A valine juts from a helix of the phage tail assembly protein, in a nonpolar patch edged by charged residues. That patch is where the starting binder, a nanobody, is modelled to sit.

Target: MTERTTETEITFMHPFHLKSLSEPLEAGTYRLVVDEELIEGLSFTAYRRVATHLELPAISVAMTRRQFLQVSSAEIDEALVRDAANMDAGAQ

Starting nanobody: EVQLVESGGGLVKPGGSLRLSCAASGFTDNIDLMFWFRQAPGKEREFVSAISRGGSTYYADSVKGRFTISRDNAKNSLYLQMNSLRAEDTAVYYCVTRIQRPRGAPLYWGQGTLVTVSS

Co-folded model of the target and the binder:
Amino acid sequence: MTERTTETEITFMHPFHLKSLSEPLEAGTYRLVVDEELIEGLSFTAYRRVATHLELPAISVAMTRRQFLQVSSAEIDEALVRDAANMDAGAQ
Amino acid sequence: EVQLVESGGGLVKPGGSLRLSCAASGFTDNIDLMFWFRQAPGKEREFVSAISRGGSTYYADSVKGRFTISRDNAKNSLYLQMNSLRAEDTAVYYCVTRIQRPRGAPLYWGQGTLVTVSS
Repeated sequence: MTERTTETEITFMHPFHLKSLSEPLEAGTYRLVVDEELIEGLSFTAYRRVATHLELPAISVAMTRRQFLQVSSAEIDEALVRDAANMDAGAQ
Repeated sequence: EVQLVESGGGLVKPGGSLRLSCAASGFTDNIDLMFWFRQAPGKEREFVSAISRGGSTYYADSVKGRFTISRDNAKNSLYLQMNSLRAEDTAVYYCVTRIQRPRGAPLYWGQGTLVTVSS
């Protein structure tokens, strides 16, 4: 396989904001989808990350249509720091 | 379950320095973020600094340029170097971890170490 997709879960305890969106996202557990591709020419199997998406809305929210928002690891880390510091709770 | 033990607090004069340490033990495999928080007498707890597993650092505006957070992933230890201390830095300092789990990201708090900045 020359490509793979890995899914993980991340949890926000408070509403949080991403710079690409004008509205805050609800607290909850979200699926983070990481796409990778095989690095050719190595003596061992290795993959590089080519895209990361946050699946919207939160996993617990039932919807017929889901969105995938492209994000960076830095953006997600910063959002988690704000969530732990409870800094985004007042943004609404 | 993770346990956090802070050390390094004490009495220091304004302009002095102090280094705080925090040792994490127990189930530490999924610690994604480590923090320092502080609480001054009669005030709410406030964020001081954070460091990710990958080493990215974050600071409250009130401590930028004076405090430096670091971590040693091999020892599961967290450090806060505090320079140019001021009376308003007087507080109990807490080591805090965030652990990602399939059903949440709970915070675990240490018991705190007292820092007093007084002439």

All structures here, and all verdicts on whether binding rises, falls or holds, are computed rather than measured. Each design mutates the current lead, initially the starting nanobody. Residues belong to the binder unless marked as the target's, and numbering is sequential along each chain.

Is p.Ala50Phe + p.Tyr58Val neutral for binding? Both CDR2 residues rest on target Val81, and Tyr58 also meets target Glu78.

Result: No, it is predicted to be detrimental. No reliable pose emerges; phenylalanine may crowd the helix while valine covers less of it than tyrosine.

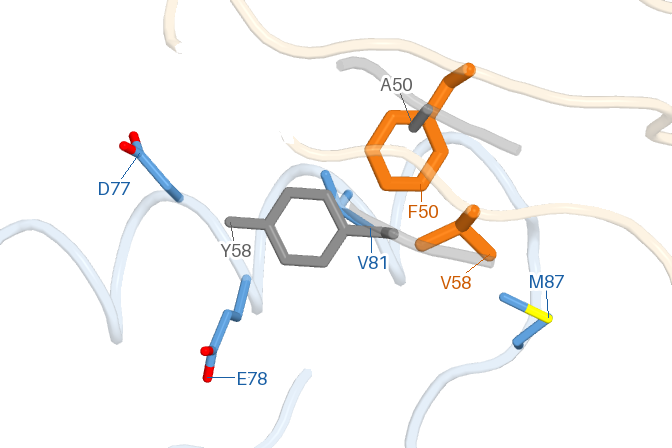
p.Ala50Phe + p.Tyr58Val, with old side chains gray, new ones orange, and target residues, including Glu78 and Val81, blue. These views use one predicted model apiece and draw its polar contacts as dashes; a bond that most other predictions lack is treated as absent in the text.

Does p.Tyr58Arg + p.Leu107Phe sacrifice binding strength? Tyr58 lies against target Glu78 and Val81; Leu107 in CDR3 has no steady partner.

Result: Yes, predicted strength falls. The placement is uncertain, but a positive charge near target Glu78 may not compensate for the lost ring.

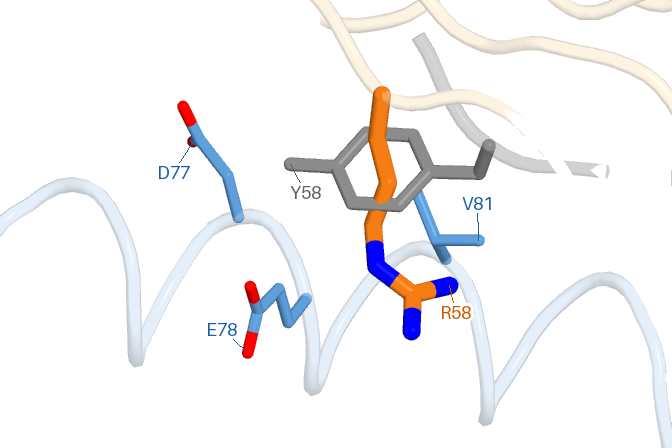
p.Tyr58Arg beside target Asp77, Glu78 and Val81.

Is p.Gln100Trp + p.Arg101Leu likely to strengthen binding? In CDR3, Gln100 grazes target Glu9 and Ile10, while Arg101 makes no lasting contact.

Result: No, it is predicted to be about neutral and is not kept. Trp100 meets target Thr8, Ile10 and Leu32, and the Leu101 backbone hydrogen-bonds to target Thr8, without evident benefit.

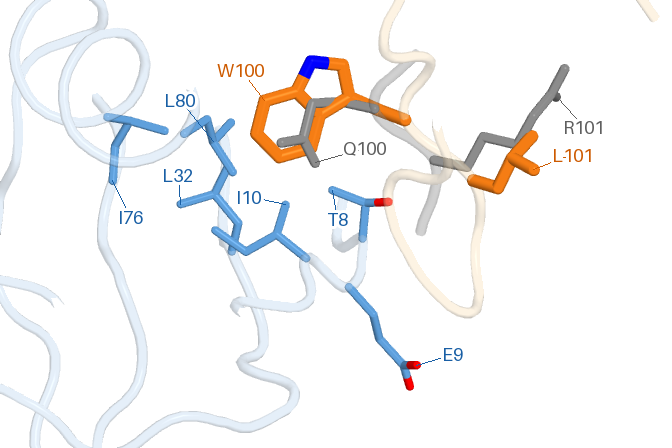
p.Gln100Trp + p.Arg101Leu near target Thr8, Ile10 and Leu32, with the old binder overlaid on the new pose.

Might p.Phe35Arg + p.Arg98Lys + p.Gln100Tyr make a weaker binder? Phe35 in CDR1 covers target Ala84. Arg98 in CDR3 touches target Leu80 and hydrogen-bonds to the target's Thr11 backbone; Gln100 brushes that strand.

Result: Yes, a weaker binder is predicted, with no dependable pose. Placing a charge against the nonpolar patch is one possible cause.

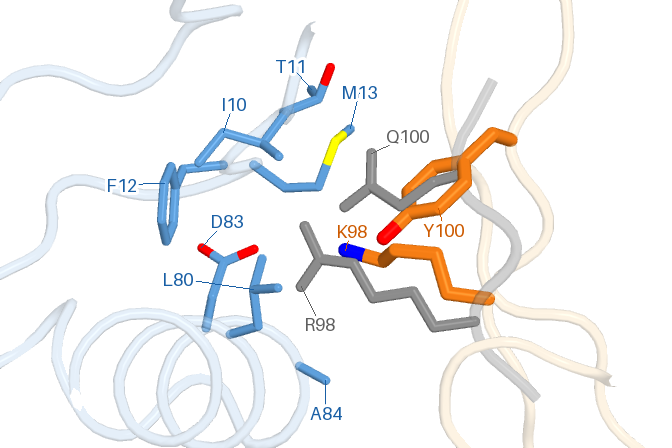
p.Arg98Lys + p.Gln100Tyr overlaid on the earlier pose, near target Thr11, Leu80 and Asp83.

Is p.Asp32Asn + p.Ala105Val expected to enhance or reduce affinity? Asp32 in CDR1 skims target Leu80, and Ala105 in CDR3 skims target Thr11.

Result: It is expected to enhance it, and this becomes the current lead. Asn32 grazes target Asp77, Val105 has no steady contact, and Leu107 gains target Met13. Removing a negative charge near an acidic helix may help.

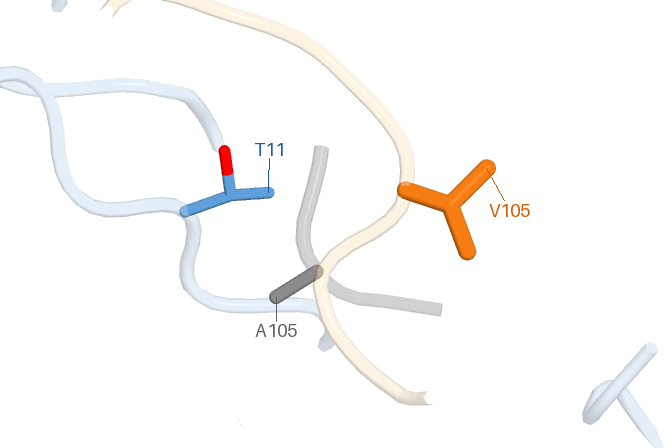
p.Ala105Val beside target Thr11.

Is p.Leu33Val + p.Ile99Ala + p.Leu107Phe a neutral change? Leu33 in CDR1 sits on target Leu80 and Val81, and Leu107 on target Met13 and Met87; Ile99 lacks a stable contact.

Result: No, it is predicted to be highly detrimental. Without a trustworthy pose, the cause stays unresolved.

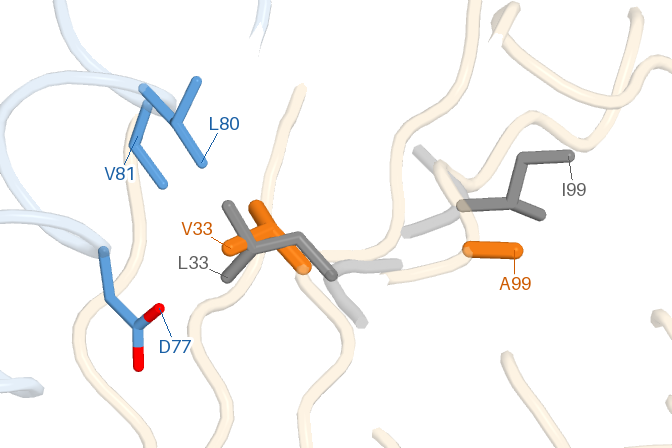
p.Leu33Val + p.Ile99Ala with target Asp77, Leu80 and Val81.

Does p.Tyr58Gly + p.Arg101Leu cost binding strength? Tyr58 covers target Glu78 and Val81, and Arg101 just reaches target Glu9.

Result: Yes, predicted strength drops sharply, and the pose is unsettled. Since p.Arg101Leu appears in an earlier neutral design, suspicion falls on the missing tyrosine.

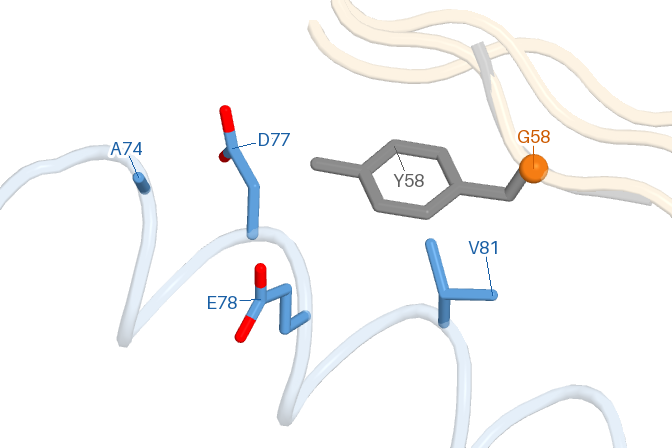
p.Tyr58Gly overlaid on the earlier pose, near target Glu78 and Val81.

Is p.Asn32Pro + p.Phe35Met + p.Pro106Ile likely to tighten binding? Asn32 brushes target Asp77, Phe35 meets target Val81 and Ala84, and Pro106 in CDR3 rests on target Met13.

Result: No, modelled binding is about the same, so the current lead stays. Met35 retains target Ala84, while Pro32 and Ile106 lack steady contacts. The pose shifts, and new hydrogen bonds from Gln100 to target Thr11 may offset lost packing.

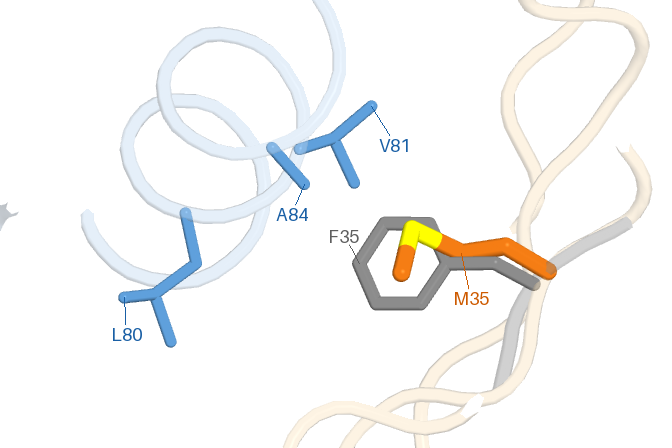
p.Phe35Met beside target Leu80, Val81 and Ala84.

Could you tell me whether p.Ser56Val + p.Pro106Ser weakens the binder? Ser56 in CDR2 has no regular partner; Pro106 touches target Met13.

Result: It is predicted to be far stronger, in fact, and becomes the current lead. Val56 lies against target Asp77 and Glu78, while Ser106 makes no steady contact. In a shifted pose, Ser52 hydrogen-bonds to target Asp77 and Phe35 trades target Val81 for Met87. Better seating of CDR2 plausibly contributes, though neither mutation is tested alone.

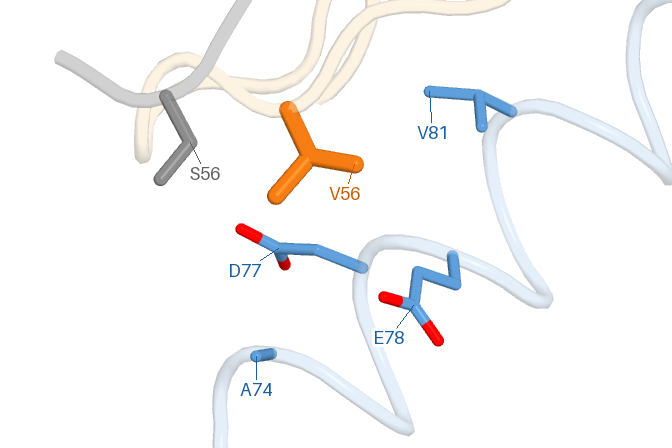
p.Ser56Val beside target Asp77 and Glu78.

Should p.Phe35Ser + p.Val56Lys + p.Val105Leu raise or lower affinity? Phe35 contacts target Ala84 and Met87, Val56 target Asp77 and Glu78, and Val105 now target Thr11 and Met13.

Result: Much lower affinity is expected. No convincing pose forms; serine and lysine may forfeit nonpolar packing, despite the acidic neighbors available to lysine.

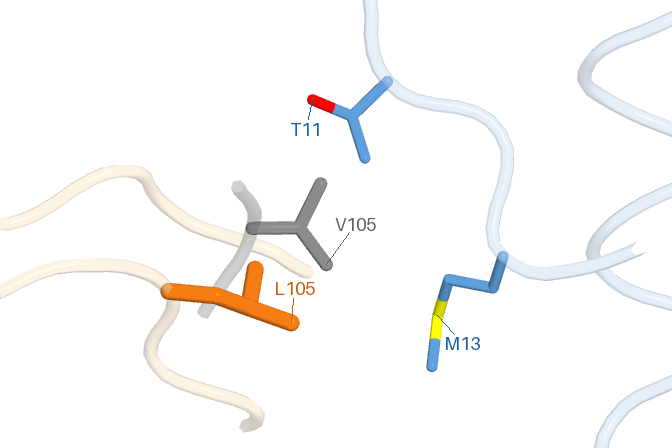
p.Val105Leu overlaid on the earlier pose, near target Thr11 and Met13.

Is p.Tyr58Asp + p.Arg98Asn + p.Gly104Tyr neutral as far as binding goes? Tyr58 now spans target Val81, Arg82 and Ala85. Arg98 forms a salt bridge with target Asp83, and both it and the Gly104 backbone hydrogen-bond to target Thr11.

Result: No, the computed loss is large. The pose is unreliable, perhaps because helix and strand contacts are disturbed together.

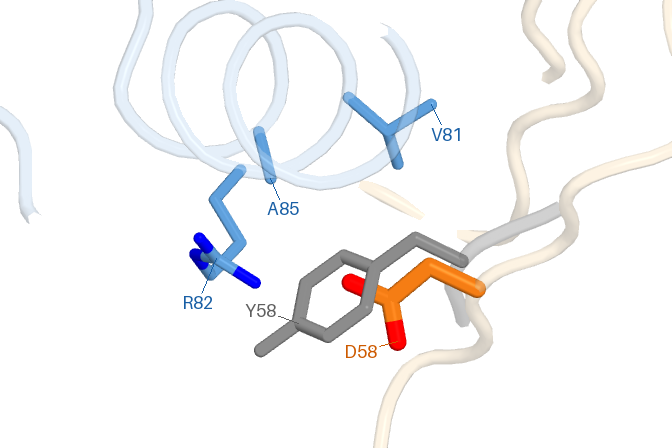
p.Tyr58Asp beside target Val81, Arg82 and Ala85.

Does p.Gln100Thr + p.Val105Ile give up binding strength? Gln100 lies along target Glu9 to Thr11, hydrogen-bonding to that threonine's backbone and side chain. Val105 touches target Thr11 and Met13.

Result: Yes, a great deal of predicted strength is lost, with no clear placement. Threonine may be too short to reproduce glutamine's bonds, or isoleucine too bulky.

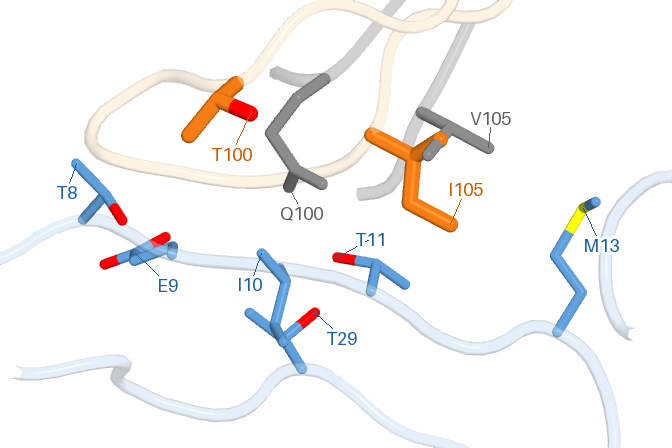
p.Gln100Thr + p.Val105Ile near target Glu9, Thr11 and Met13.

Is p.Val56Ile + p.Arg103Tyr + p.Leu107Lys likely to improve binding? Val56 meets target Asp77 and Glu78, and Leu107 target Met87. Arg103 in CDR3 bonds through its backbone to target Glu9 and Thr29; its side chain pairs with target Glu9 and touches Ile59, close to the target's like-charged Arg31.

Result: No, weaker binding is predicted. Ile56 keeps the same partners and Lys107 forms a salt bridge with target Asp88, but Tyr103 retains only the backbone bond to target Glu9. The lost CDR3 contacts may outweigh the gain.

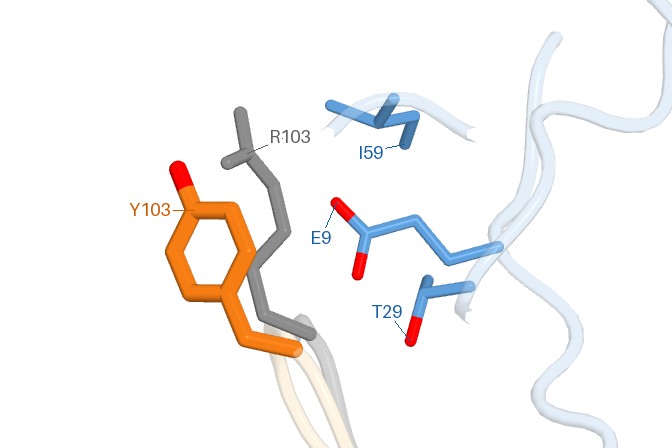
p.Arg103Tyr beside target Glu9, Thr29 and Ile59.

Would p.Leu33Phe + p.Phe35Leu make this a weaker binder? Leu33 rests on target Leu80 and Val81, and Phe35 on target Ala84 and Met87.

Result: Yes, it is modelled as weaker. Phe33 adds target Asp77, while Leu35 only grazes target Ala84. Ser52 and Val56 lose their packing against target Asp77, suggesting that the new ring displaces CDR2.

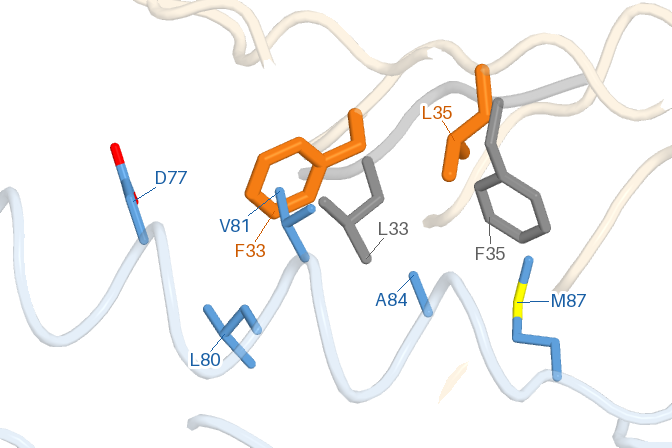
p.Leu33Phe + p.Phe35Leu along target Asp77, Leu80, Val81 and Ala84.

Is p.Arg98Ala + p.Leu107Phe expected to be affinity-enhancing or affinity-reducing? Arg98 links target Thr11 and Asp83; Leu107 leans on target Met87.

Result: It is expected to be strongly reducing, and no firm pose appears. Alanine cannot supply arginine's polar links, although Phe107 also recurs in unfavorable designs.

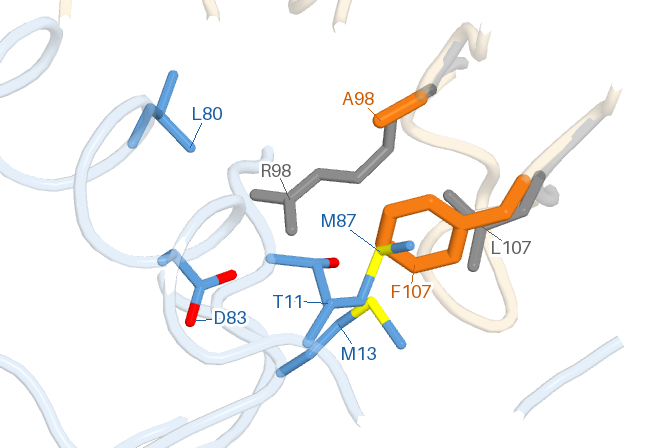
p.Arg98Ala + p.Leu107Phe overlaid on the earlier pose, near target Thr11, Asp83 and Met87.

Does p.Leu33Val + p.Phe35Val + p.Arg103Gly leave binding unchanged? Leu33 and Phe35 cover target Leu80, Val81, Ala84 and Met87. Arg103 engages target Glu9, Thr29 and Ile59, near target Arg31.

Result: No, it is predicted to be beneficial and becomes the current lead. Val33 adds target Ala84, Val35 keeps target Met87, and Tyr58 gains a hydrogen bond to target Arg82. Gly103 loses the salt bridge but preserves the backbone bonds. Smaller side chains may fit the helix better, and repulsion from target Arg31 may ease. The earlier setback involving Val33 may thus reflect its companion mutations or the earlier pose.

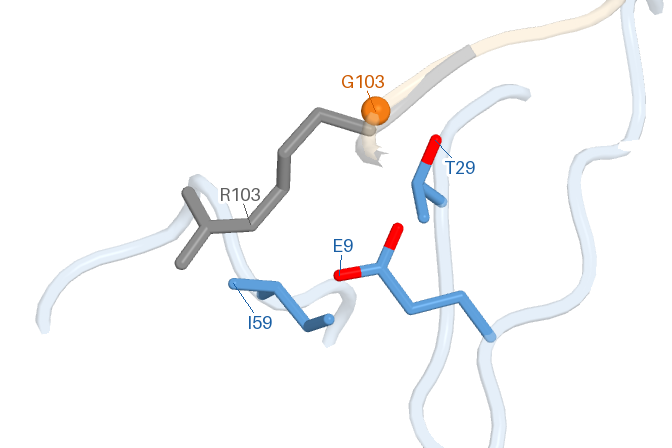
p.Arg103Gly beside target Glu9, Thr29 and Ile59.

Does p.Asn32Trp + p.Gly54Tyr + p.Arg98Thr sacrifice binding strength? Asn32 touches target Leu80, Gly54 in CDR2 skims target Asp77, and Arg98 holds target Thr11 and Asp83.

Result: Yes, computed strength declines. Trp32 meets target Ile10 and Leu80, and Tyr54 target Asp77, but Thr98 merely brushes target Met87. Gln100 and Gly103 also lose some hydrogen bonding, suggesting that added aromatic packing cannot replace the polar network.

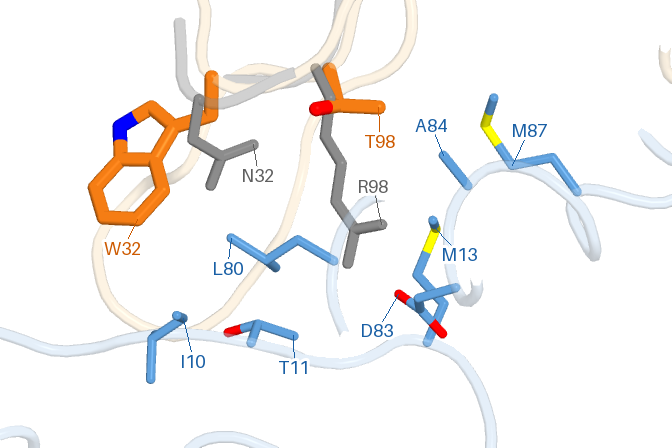
p.Asn32Trp + p.Arg98Thr near target Ile10, Thr11, Leu80 and Asp83.

Which design is best overall? It carries p.Asp32Asn + p.Leu33Val + p.Phe35Val + p.Ser56Val + p.Arg103Gly + p.Ala105Val + p.Pro106Ser and is predicted to bind far better than the start, with a confidently modelled interface.

Final nanobody: EVQLVESGGGLVKPGGSLRLSCAASGFTDNINVMVWFRQAPGKEREFVSAISRGGVTYYADSVKGRFTISRDNAKNSLYLQMNSLRAEDTAVYYCVTRIQRPGGVSLYWGQGTLVTVSS

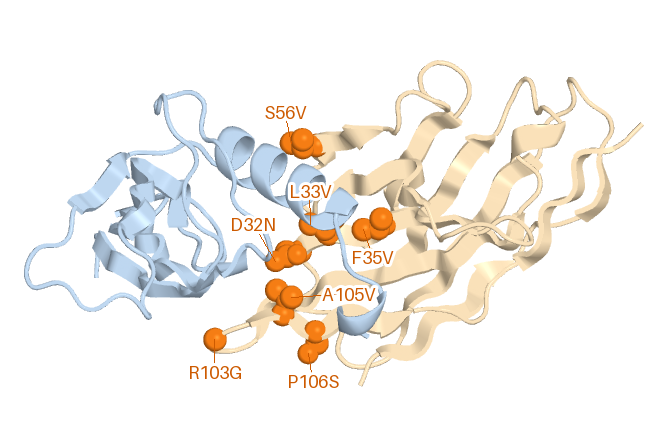
The final complex, with the target pale blue, the binder pale orange and the mutated side chains as orange spheres.

What does this target want from a binder? Because mutations always come in groups, individual preferences are inferences. Along the target helix, the predictions favor compact nonpolar side chains at binder positions 33, 35 and 56, neutral Asn32, Ser52 bonding to target Asp77, and Tyr58 across target Val81, Arg82 and Ala85. In CDR3 they favor Arg98 bridging target Thr11 and Asp83, Gln100 bonding to target Thr11, backbone bonds from Gly103, and Val105 and Leu107 against target Met13 and Met87, respectively.

The predictions disfavor designs that replace Tyr58 or Arg98, put a polar or charged residue at 35 or lysine at 56, shorten Gln100, or add bulk beyond leucine at 33 and 107 or valine at 105.